# Antibody substitutions at the surface of a FIST domain protein

The target was a FIST domain-containing protein from Halobacteria, possibly a single domain of it: MSADKRAEFLAGERTDDVALFLADSFVSNESIADYGESVPGGTLLIVSGDTGRSVFQKATGMEAMGFAKQAMGTEGDIAADLSAADCPEGDHDVEFIFAFAEEQNEEVGGLYGEGDVIHAYAYCACGTAFSHKWVAGER

The starting binder was an antibody Fv with heavy-chain and light-chain variable domains: VH: EVQLVESGGGLVQPGGSLRLSCAASGFTLSRSHMNWVRQAPGKGLEWVSWILGVLPMTYYADSVKGRFTISRDNAKNSLSLQMNSLRDEDTAVYYCARASHIDNTIAIHVWGQGTTVTVSS VL: DIQMTQSPSSVSASVGDRVTITCRASQGINNFLAWYQQKPGKAPKFLIYAASNLQSGVPSRFSGSGSGTDFTLTISSLQPEDFATYYCLQSDSLRDTFGGGTKVEIK

This is the structural model for those sequences.
């Protein structure tokens, strides 16, 4: 089931998958909803990296890594379940969230030495992109 | 121990082809941001290409786009660079390199020893 | 592509000297700037990430500063092992770009 996929992703057990949340107000195509989990305010997909890259570009018009680099510059709060986020610029609606897991890297240390790291990136309706990262399984 | 070992360099004629390999140990290559960087004799470093394993996205420097192909073999934990239509200016030491997210940036932090490609008649 | 203009191309210095190296980006790159040290015949060594943060094990005589377009690497008191070529690298865009390098030589 989709909820099992999300739990597995957040635990670092789906390292070849990515997560994509699309707000209801952002998505006009109901066919995406058929392939994801319905969550409050939108649809959450846990899919392969290939599929996630393609769906992200089709839905947003952006290349996923280009968006991630844009979002890295601003820290914010993204819900651990990947279905909501708090815009650092105010009480605004989040349009989409994209997340992936990075393998533990003891060469870098710190957070990255403690386990696999979930990188989450969100885009607000106000145009603000922001990021949140944590060790998989620890939120 | 994290290690990157390049191989496959050699002498090749202009217009020829060569395939470089990079064996990785101590980490999962298919989940990492992997790069090729080159350095011509007596010159500076030039970024050539990267691939992100989690998002199988590839990017190339304009100088090699259409001629070089970066790829990986997950079963062998290895990175490859297929180089076609080689030119004199492709003569360089080629480094395999690993990048990671570090705080709010991405940086190359592990380098291989390099393999030398010489393109000449 | 983002152009990285690194200066000077070389500097002659003595042990104990203060050395300053600059990189200028053709457009804003926030703090997505790293510094590398390379000795002849060796692979580059990672020094600084995010413009100003020292990688673990890098001596405190190295420091980085700047944001946006103008960045500086400073060696406060040059040591014999610091004679090398230094490179900046921007990673703000989808295609990375190195500066041209600065060779630090014994005077």
């Amino acid at each position: 089931m989709s909820a099992d996929k999300r739990a597995e992703f957040l635990a670092g057990e789906r390292t070849d998958d990515v997560a994509l949340f699309l707000a209801d107000s952002f998505v006009s195509n109901e066919s995406i909803a058929d392939y994801g989990e319905s969550v409050p305010g939108g649809t959450l997909l846990i899919v392969s990296g290939d599929t996630g890259r393609s769906v992200f570009q089709k839905a947003t018009g952006m290349e996923a890594m280009g968006f991630a680099k844009q979002a890295m510059g601003t820290e914010g709060d993204i819900a651990a379940d990947l279905s909501a986020a708090d815009c650092p610029e105010g009480d605004h609606d989040v349009e989409f969230i994209f997340a992936f897991a990075e393998e533990q890297n003891e060469e870098v240390g710190g957070l990255y030495g403690e386990g696999d790291v979930i990188h989450a990136y969100a885009y607000c309706a106000c145009g603000t992109a922001f990021s949140h990262k944590w060790v998989a399984g620890e939120r | 121990e994290v290690q990157l070992v390049e191989s496959g360099g050699g002498l090749v004629q202009p217009g020829g082809s060569l395939r470089l390999s990079c064996a990785a140990s101590g980490f999962t290559l298919s989940r990492s941001h992997m790069n090729w960087v080159r350095q011509a004799p007596g010159k500076g470093l030039e970024w050539v290409s990267w691939i992100l394993g989690v998002l199988p996205m590839t990017y190339y420097a304009d100088s090699v786009k259409g001629r070089f192909t970066i790829s990986r073999d997950n079963a062998k934990n290895s990175l490859s660079l297929q180089m076609n239509s080689l030119r004199d200016e492709d003569t360089a030491v080629y480094y395999c390199a690993r990048a990671s997210h570090i705080d709010n940036t991405i940086a190359i932090h592990v380098w291989g020893q390099g393999t030398t490609v010489t393109v000449s008649s | 592509d983002i152009q990285m203009t690194q200066s000077p191309s070389s500097v002659s210095a003595s042990v104990g000297d203060r050395v300053t190296i600059t990189c200028r980006a053709s457009q804003g790159i926030n703090n997505f700037l790293a510094w590398y040290q390379q000795k002849p015949g060796k692979a580059p060594k990672f020094l600084i990430y995010a413009a100003s943060n020292l990688q673990s094990g890098v001596p405190s005589r190295f420091s980085g500063s700047g944001s946006g377009t103008d960045f500086t690497l400073t060696i406060s008191s040059l040591q014999p092992e610091d004679f090398a070529t230094y490179y900046c690298l921007q990673s703000d865009s989808l295609r990375d770009t190195f500066g041209g390098g600065t060779k630090v030589e014994i005077k």

Residues are numbered sequentially along each chain, rather than by an antibody convention. All structures and outcomes here were computed, so the rankings reflect predicted interfaces rather than measured affinities.

The modelled site on the target combined helices bearing Arg53, Met65, Lys69, Met72 and Tyr112 with strands bearing Phe100, Glu102 and His119. Its loops contributed Asn105 and acidic residues such as Glu63, Glu103, Glu107 and Asp116.

Each variant was made from, and compared with, the best design so far, called the reference. The first reference was the starting antibody, which could not be placed reliably on the target.

## 1. Heavy-chain Asp103→Asn

Asp103→Asn in CDR-H3 was predicted to weaken binding. The substitution removed a negative charge while keeping a similar shape. Neither antibody had a dependable pose, so contacts could not explain the result, and Asp103 stayed.

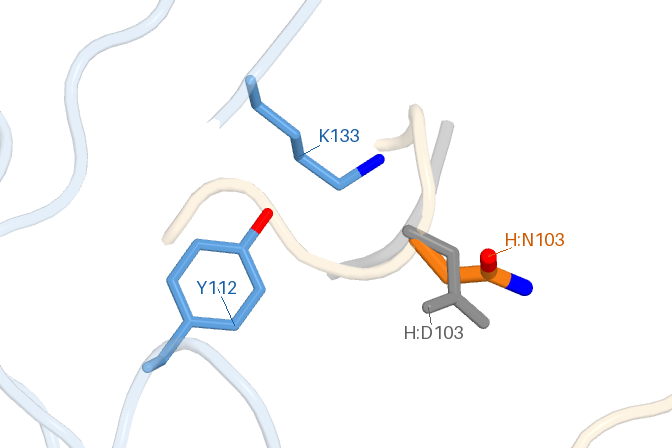
Heavy-chain Asp103→Asn is shown with the old side chain in gray, the new one in orange, and target Tyr112 and Lys133 in blue. Here and below, any dashes link polar atoms that lie close in one sampled model; the text counts only contacts that most of the models share.

## 2. Heavy-chain Ile102→Asp

Predicted affinity fell with Ile102→Asp, also in CDR-H3. A carboxylate is costlier to bury than a hydrocarbon side chain, but with both poses uncertain, that explanation remained a guess. The reference was unchanged.

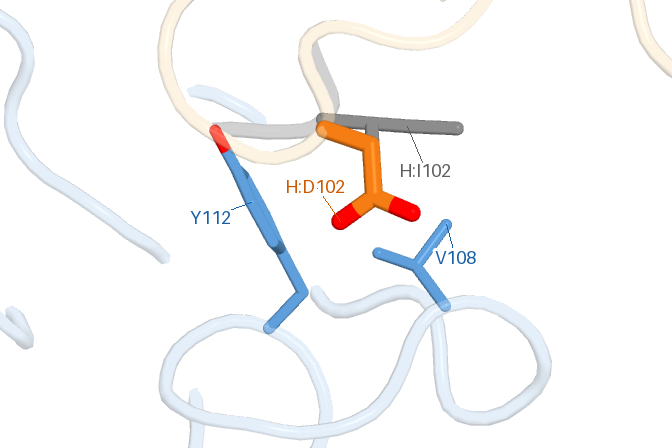
Heavy-chain Ile102→Asp appears with target Val108 and Tyr112.

## 3. Heavy-chain Tyr59→Arg and Arg98→Ser, light-chain Ser93→Asp

Together, heavy-chain Tyr59→Arg and Arg98→Ser and light-chain Ser93→Asp were expected to hurt. They redistributed charge across CDR-H2, CDR-H3 and CDR-L3, and the antibody's placement stayed unresolved. No single substitution could be blamed, and none was kept.

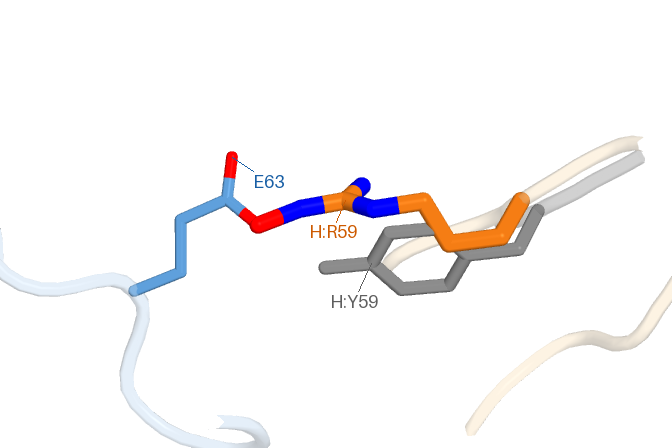
Heavy-chain Tyr59→Arg is drawn with target Glu63.

## 4. Heavy-chain Met57→Asn

Met57→Asn in CDR-H2 was predicted to be highly advantageous. The antibody now adopted a well-defined pose, with Asn57 resting against target Arg53.

A short polar amide may have suited this charged neighbourhood better than a long hydrophobic side chain, although there were no trustworthy methionine contacts for comparison. This variant became the reference.

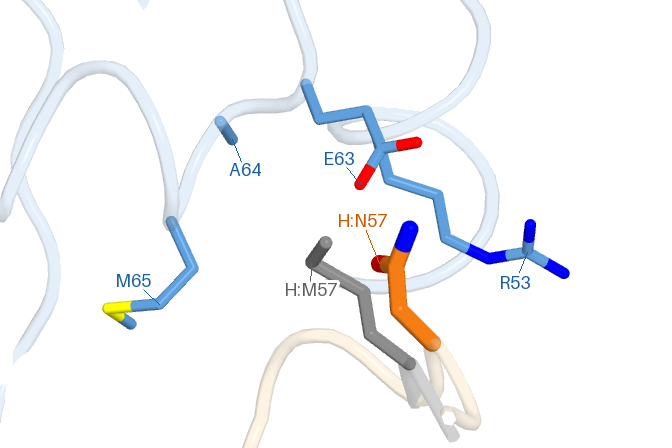
Heavy-chain Met57→Asn is shown with target Arg53, Glu63, Ala64 and Met65.

## 5. Heavy-chain His101→Phe, Asp103→Met and Ile106→Glu

The CDR-H3 combination of His101→Phe, Asp103→Met and Ile106→Glu was predicted to be severely damaging. His101 had lain against target Phe100, Glu102 and His119, with a backbone hydrogen bond to Glu102. Phe101 instead met target Met65, Lys69 and Met72, and its backbone bonded to Tyr112.

Heavy-chain position 103 lost its own backbone bond to target Tyr112 and only grazed Lys133. Heavy-chain Ile106 had contacted target Met72, whereas Glu106 found no lasting partner. The loop appeared to have shifted, though the cause could not be assigned to one substitution. All three were dropped.

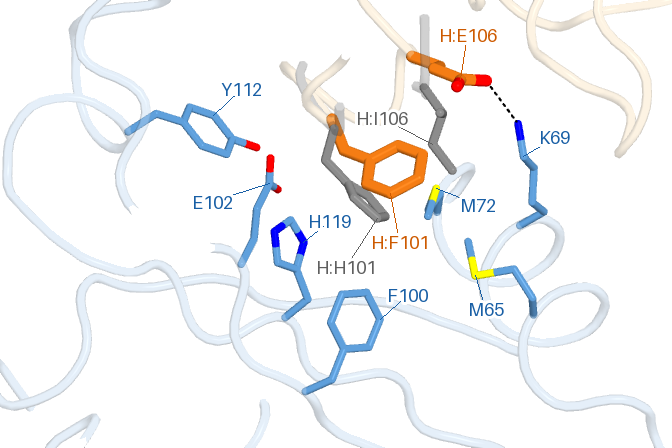
Heavy-chain His101→Phe and Ile106→Glu appear with target residues including Met65, Lys69, Met72 and Phe100.

## 6. Heavy-chain Thr28→Ser

With Thr28→Ser in CDR-H1, predicted affinity fell sharply. Threonine had hydrogen-bonded to target Glu103 through both backbone and side chain, while the serine variant had no reliable pose.

Serine retains the hydroxyl, so threonine's methyl group and branching may have helped orient those bonds. Thr28 was retained.

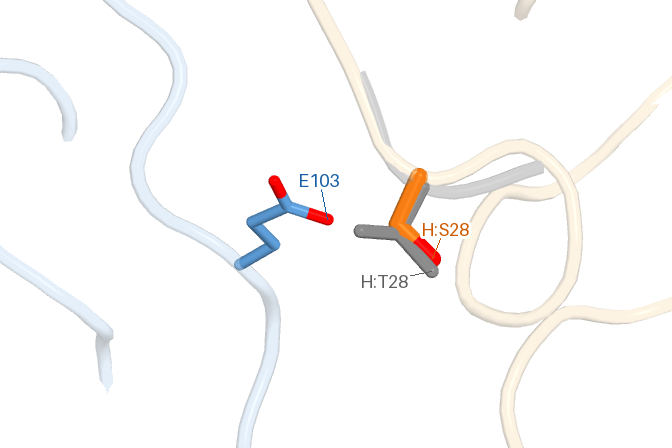
Heavy-chain Thr28→Ser is drawn with target Glu103.

## 7. Light-chain Ser91→Trp

Ser91→Trp in CDR-L3 was predicted to weaken binding greatly. Tryptophan preserved the backbone hydrogen bond to target Lys69 and added packing against Lys69 and Met72.

CDR-H3 also gained contacts, including a salt bridge from heavy-chain Asp103 to target Lys133. However, heavy-chain Asp103 and Asn104 lost their hydrogen bonds to target Tyr112 and Lys133, respectively. The bulky ring may have disturbed that loop at a cost the new contacts did not repay. Ser91 stayed.

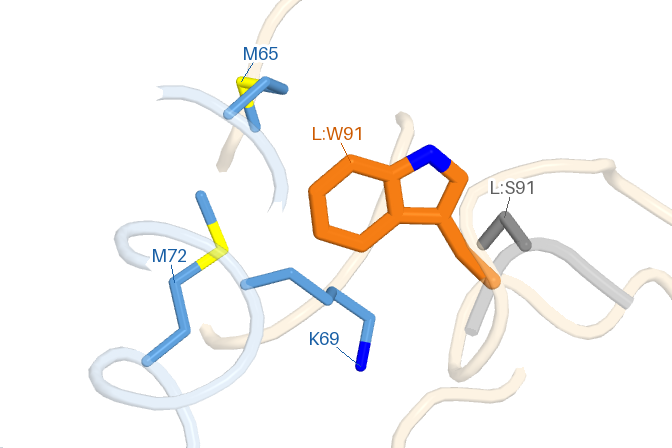
Light-chain Ser91→Trp is shown with target Met65, Lys69 and Met72.

## 8. Heavy-chain His101→Phe

On its own, His101→Phe was expected to hurt badly. Phenylalanine kept histidine's contacts with target Phe100, Glu102 and His119, including the backbone bond, and also reached Met65 and Met72.

The contacts alone did not explain the loss. Possibly a larger, nonpolar ring was a poor neighbour for target Glu102 and His119. The reference stood.

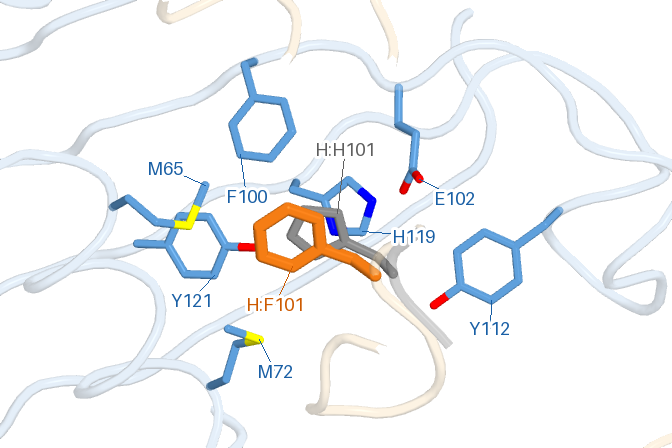
Heavy-chain His101→Phe appears with target residues including Met65, Met72, Phe100, Glu102 and His119.

## 9. Heavy-chain Val54→Asn, Arg98→Asn and His101→Trp

Combining Val54→Asn in CDR-H2 with Arg98→Asn and His101→Trp in CDR-H3 was predicted to be very damaging. In the reference, Val54 had lightly brushed the target around Asp16 and Asp50, Arg98 had skimmed target Asn105 and Glu107, and His101 had sat against target Phe100, Glu102 and His119.

The variant could no longer be positioned with confidence. Crowding by tryptophan was plausible but inseparable from the other changes, and the set was discarded.

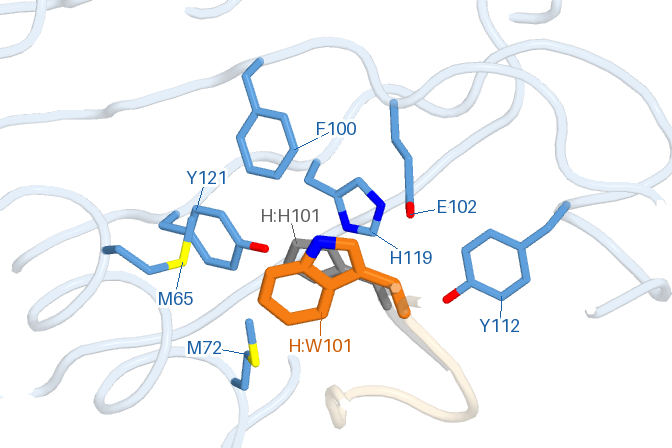
Heavy-chain His101→Trp is laid onto the reference's pose, with target residues including Phe100, Glu102, His119 and Tyr121.

## 10. Heavy-chain Pro56→Gly

Predicted affinity rose with Pro56→Gly in CDR-H2. Proline had packed against target Asp50, whereas glycine made only glancing contact with Arg53.

The gains appeared next door, where heavy-chain Leu55 acquired a backbone hydrogen bond to target Arg53 and packing against Met65. Removing proline's rigid ring probably let the loop seat its leucine better. This variant, carrying Asn57 and Gly56, became the reference.

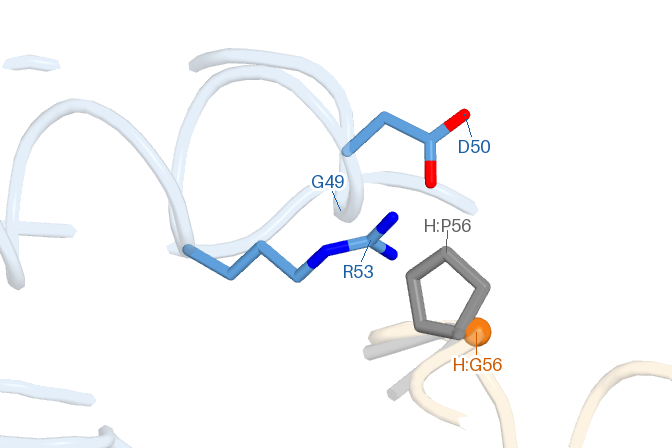
Heavy-chain Pro56→Gly is drawn with target Gly49, Asp50 and Arg53.

## 11. Heavy-chain Asp103→Trp and Ile106→Trp, light-chain Leu94→His

Heavy-chain Asp103→Trp and Ile106→Trp, together with light-chain Leu94→His, were predicted to weaken binding substantially. Asp103 had made a backbone bond to target Tyr112, Ile106 had leaned on target Lys69 and Met72, and Leu94 in CDR-L3 had contacted target Glu63 and Met65.

No dependable pose remained. The tryptophans may have crowded CDR-H3, or histidine may have disrupted leucine's packing. None was carried forward.

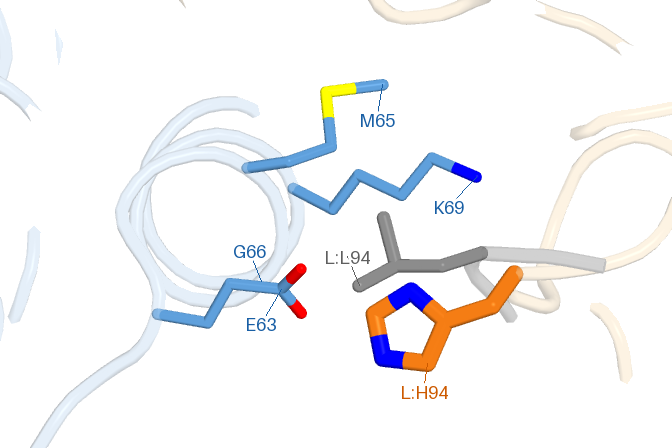
Light-chain Leu94→His is shown with target Glu63, Met65, Gly66 and Lys69.

## 12. Heavy-chain His101→Asn

His101→Asn was expected to hurt. Asparagine maintained histidine's contacts and added a hydrogen bond to target Tyr121, while heavy-chain Asn57 gained packing against target Arg53. Meanwhile, heavy-chain Arg31 left target Ala101, Glu103 and Asp116 for Thr15 and Asp16.

The amide offered polarity but may have filled the space less well than a ring, and the rearrangement of Arg31 may also have mattered. Histidine stayed.

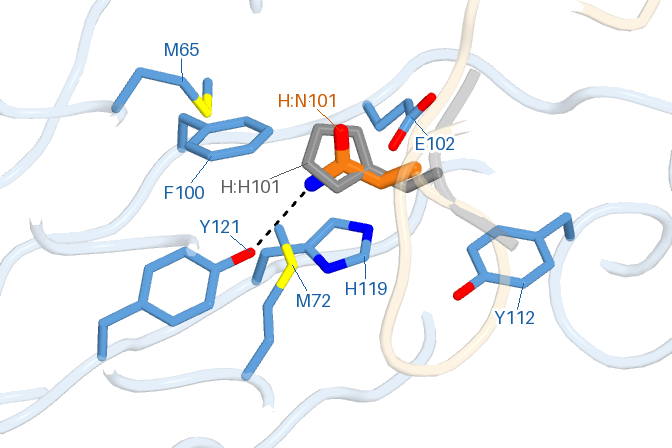
Heavy-chain His101→Asn appears with target residues including Phe100, Glu102, His119 and Tyr121.

## 13. Heavy-chain His101→Phe alongside Gly56

When His101→Phe was made in the Gly56 reference, predicted affinity again fell steeply. Phenylalanine reached target Met65 and Met72 and stopped packing against Glu102, although that backbone bond survived.

Its backbone also bonded to target Tyr112, while heavy-chain Asp103 lost that partner. Among other shifts, heavy-chain Arg31 and Asn104 lost hydrogen bonds to target Ala101 and Glu75, respectively. Together, the variants at position 101 suggested a preference for a compact, polar ring. The reference was kept.

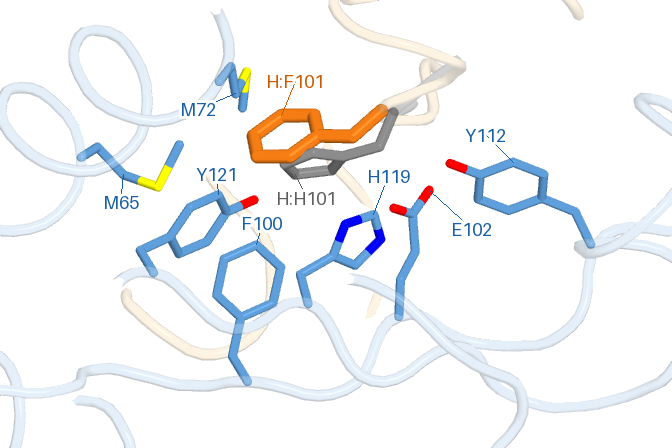
Heavy-chain His101→Phe is drawn with target residues including Met65, Met72, Glu102 and Tyr112.

## 14. Heavy-chain Leu52→Ser and His109→Asp, light-chain Phe32→Arg

Heavy-chain Leu52→Ser and His109→Asp, combined with light-chain Phe32→Arg, were predicted to strengthen binding. In CDR-H2, Ser52 kept leucine's contact with target Met65. Heavy-chain His33 and Trp50 now reached that methionine too, perhaps because serine left room.

In CDR-H3, position 109 traded packing against target Glu107 for a hydrogen bond to Asn105. In CDR-L1, position 32 exchanged packing against target Lys69 and Met72 for a hydrogen bond to the Lys69 backbone. Heavy-chain Asn57 gained contact with target Arg53, while heavy-chain Asn104 lost its bond to target Glu75. The substitutions were never separated, so the credit belonged to the set, and all three were kept.

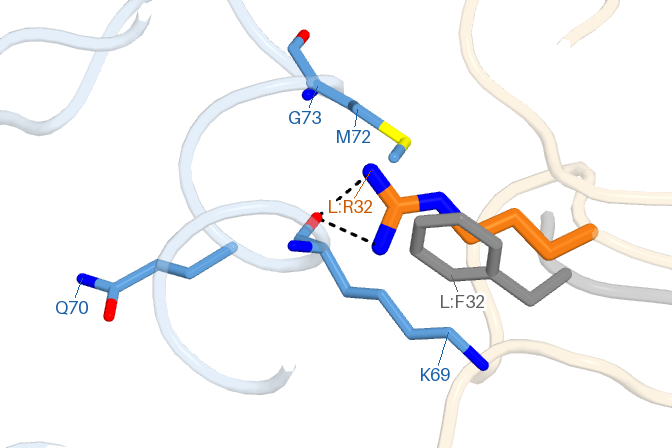
Light-chain Phe32→Arg is shown with target Lys69, Gln70, Met72 and Gly73.

## What the predictions favored

Variant 14 was the best design, with predicted binding far stronger than the starting antibody's and a confidently modelled interface. It carried heavy-chain Leu52→Ser, Pro56→Gly, Met57→Asn and His109→Asp, plus light-chain Phe32→Arg.

Its sequence was: VH: EVQLVESGGGLVQPGGSLRLSCAASGFTLSRSHMNWVRQAPGKGLEWVSWISGVLGNTYYADSVKGRFTISRDNAKNSLSLQMNSLRDEDTAVYYCARASHIDNTIAIDVWGQGTTVTVSS VL: DIQMTQSPSSVSASVGDRVTITCRASQGINNRLAWYQQKPGKAPKFLIYAASNLQSGVPSRFSGSGSGTDFTLTISSLQPEDFATYYCLQSDSLRDTFGGGTKVEIK

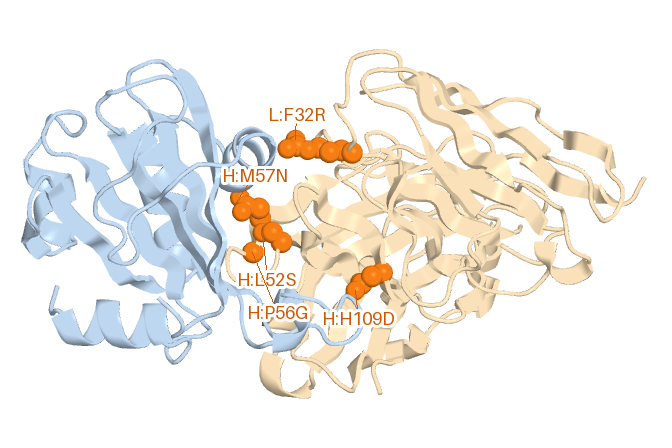
The whole complex is shown with the target in pale blue, the antibody in pale orange, and side chains that differ from the start as orange spheres.

In the heavy chain, single substitutions gave the clearest guidance. The predictions favored threonine at 28 facing target Glu103, and histidine's small polar ring at 101 against target Phe100, Glu102 and His119. In CDR-H2, they preferred flexible Gly56 and polar Asn57, with hydrophobic Leu55 seated against target Arg53 and Met65.

Other preferences rested on modelled contacts and grouped substitutions. Aliphatic heavy-chain Ile106 and light-chain Leu94 covered target Met72 and Met65, respectively. Heavy-chain Arg31 paired with target Asp116, and the backbone of heavy-chain Asp103 bonded to target Tyr112. Polar heavy-chain side chains supplied hydrogen bonds, from Asn57 and Tyr59 to target Glu63 and from Arg98, Ser100 and Asp109 to target Asn105. Light-chain Arg32, Ser91 and Ser93 bonded to target Lys69.

The predictions argued against replacing heavy-chain His101, trimming heavy-chain Thr28 to serine, or putting a bulky ring at light-chain position 91. Added contacts were generally a poor trade when they came with disruption of the existing hydrogen bonds around CDR-H3.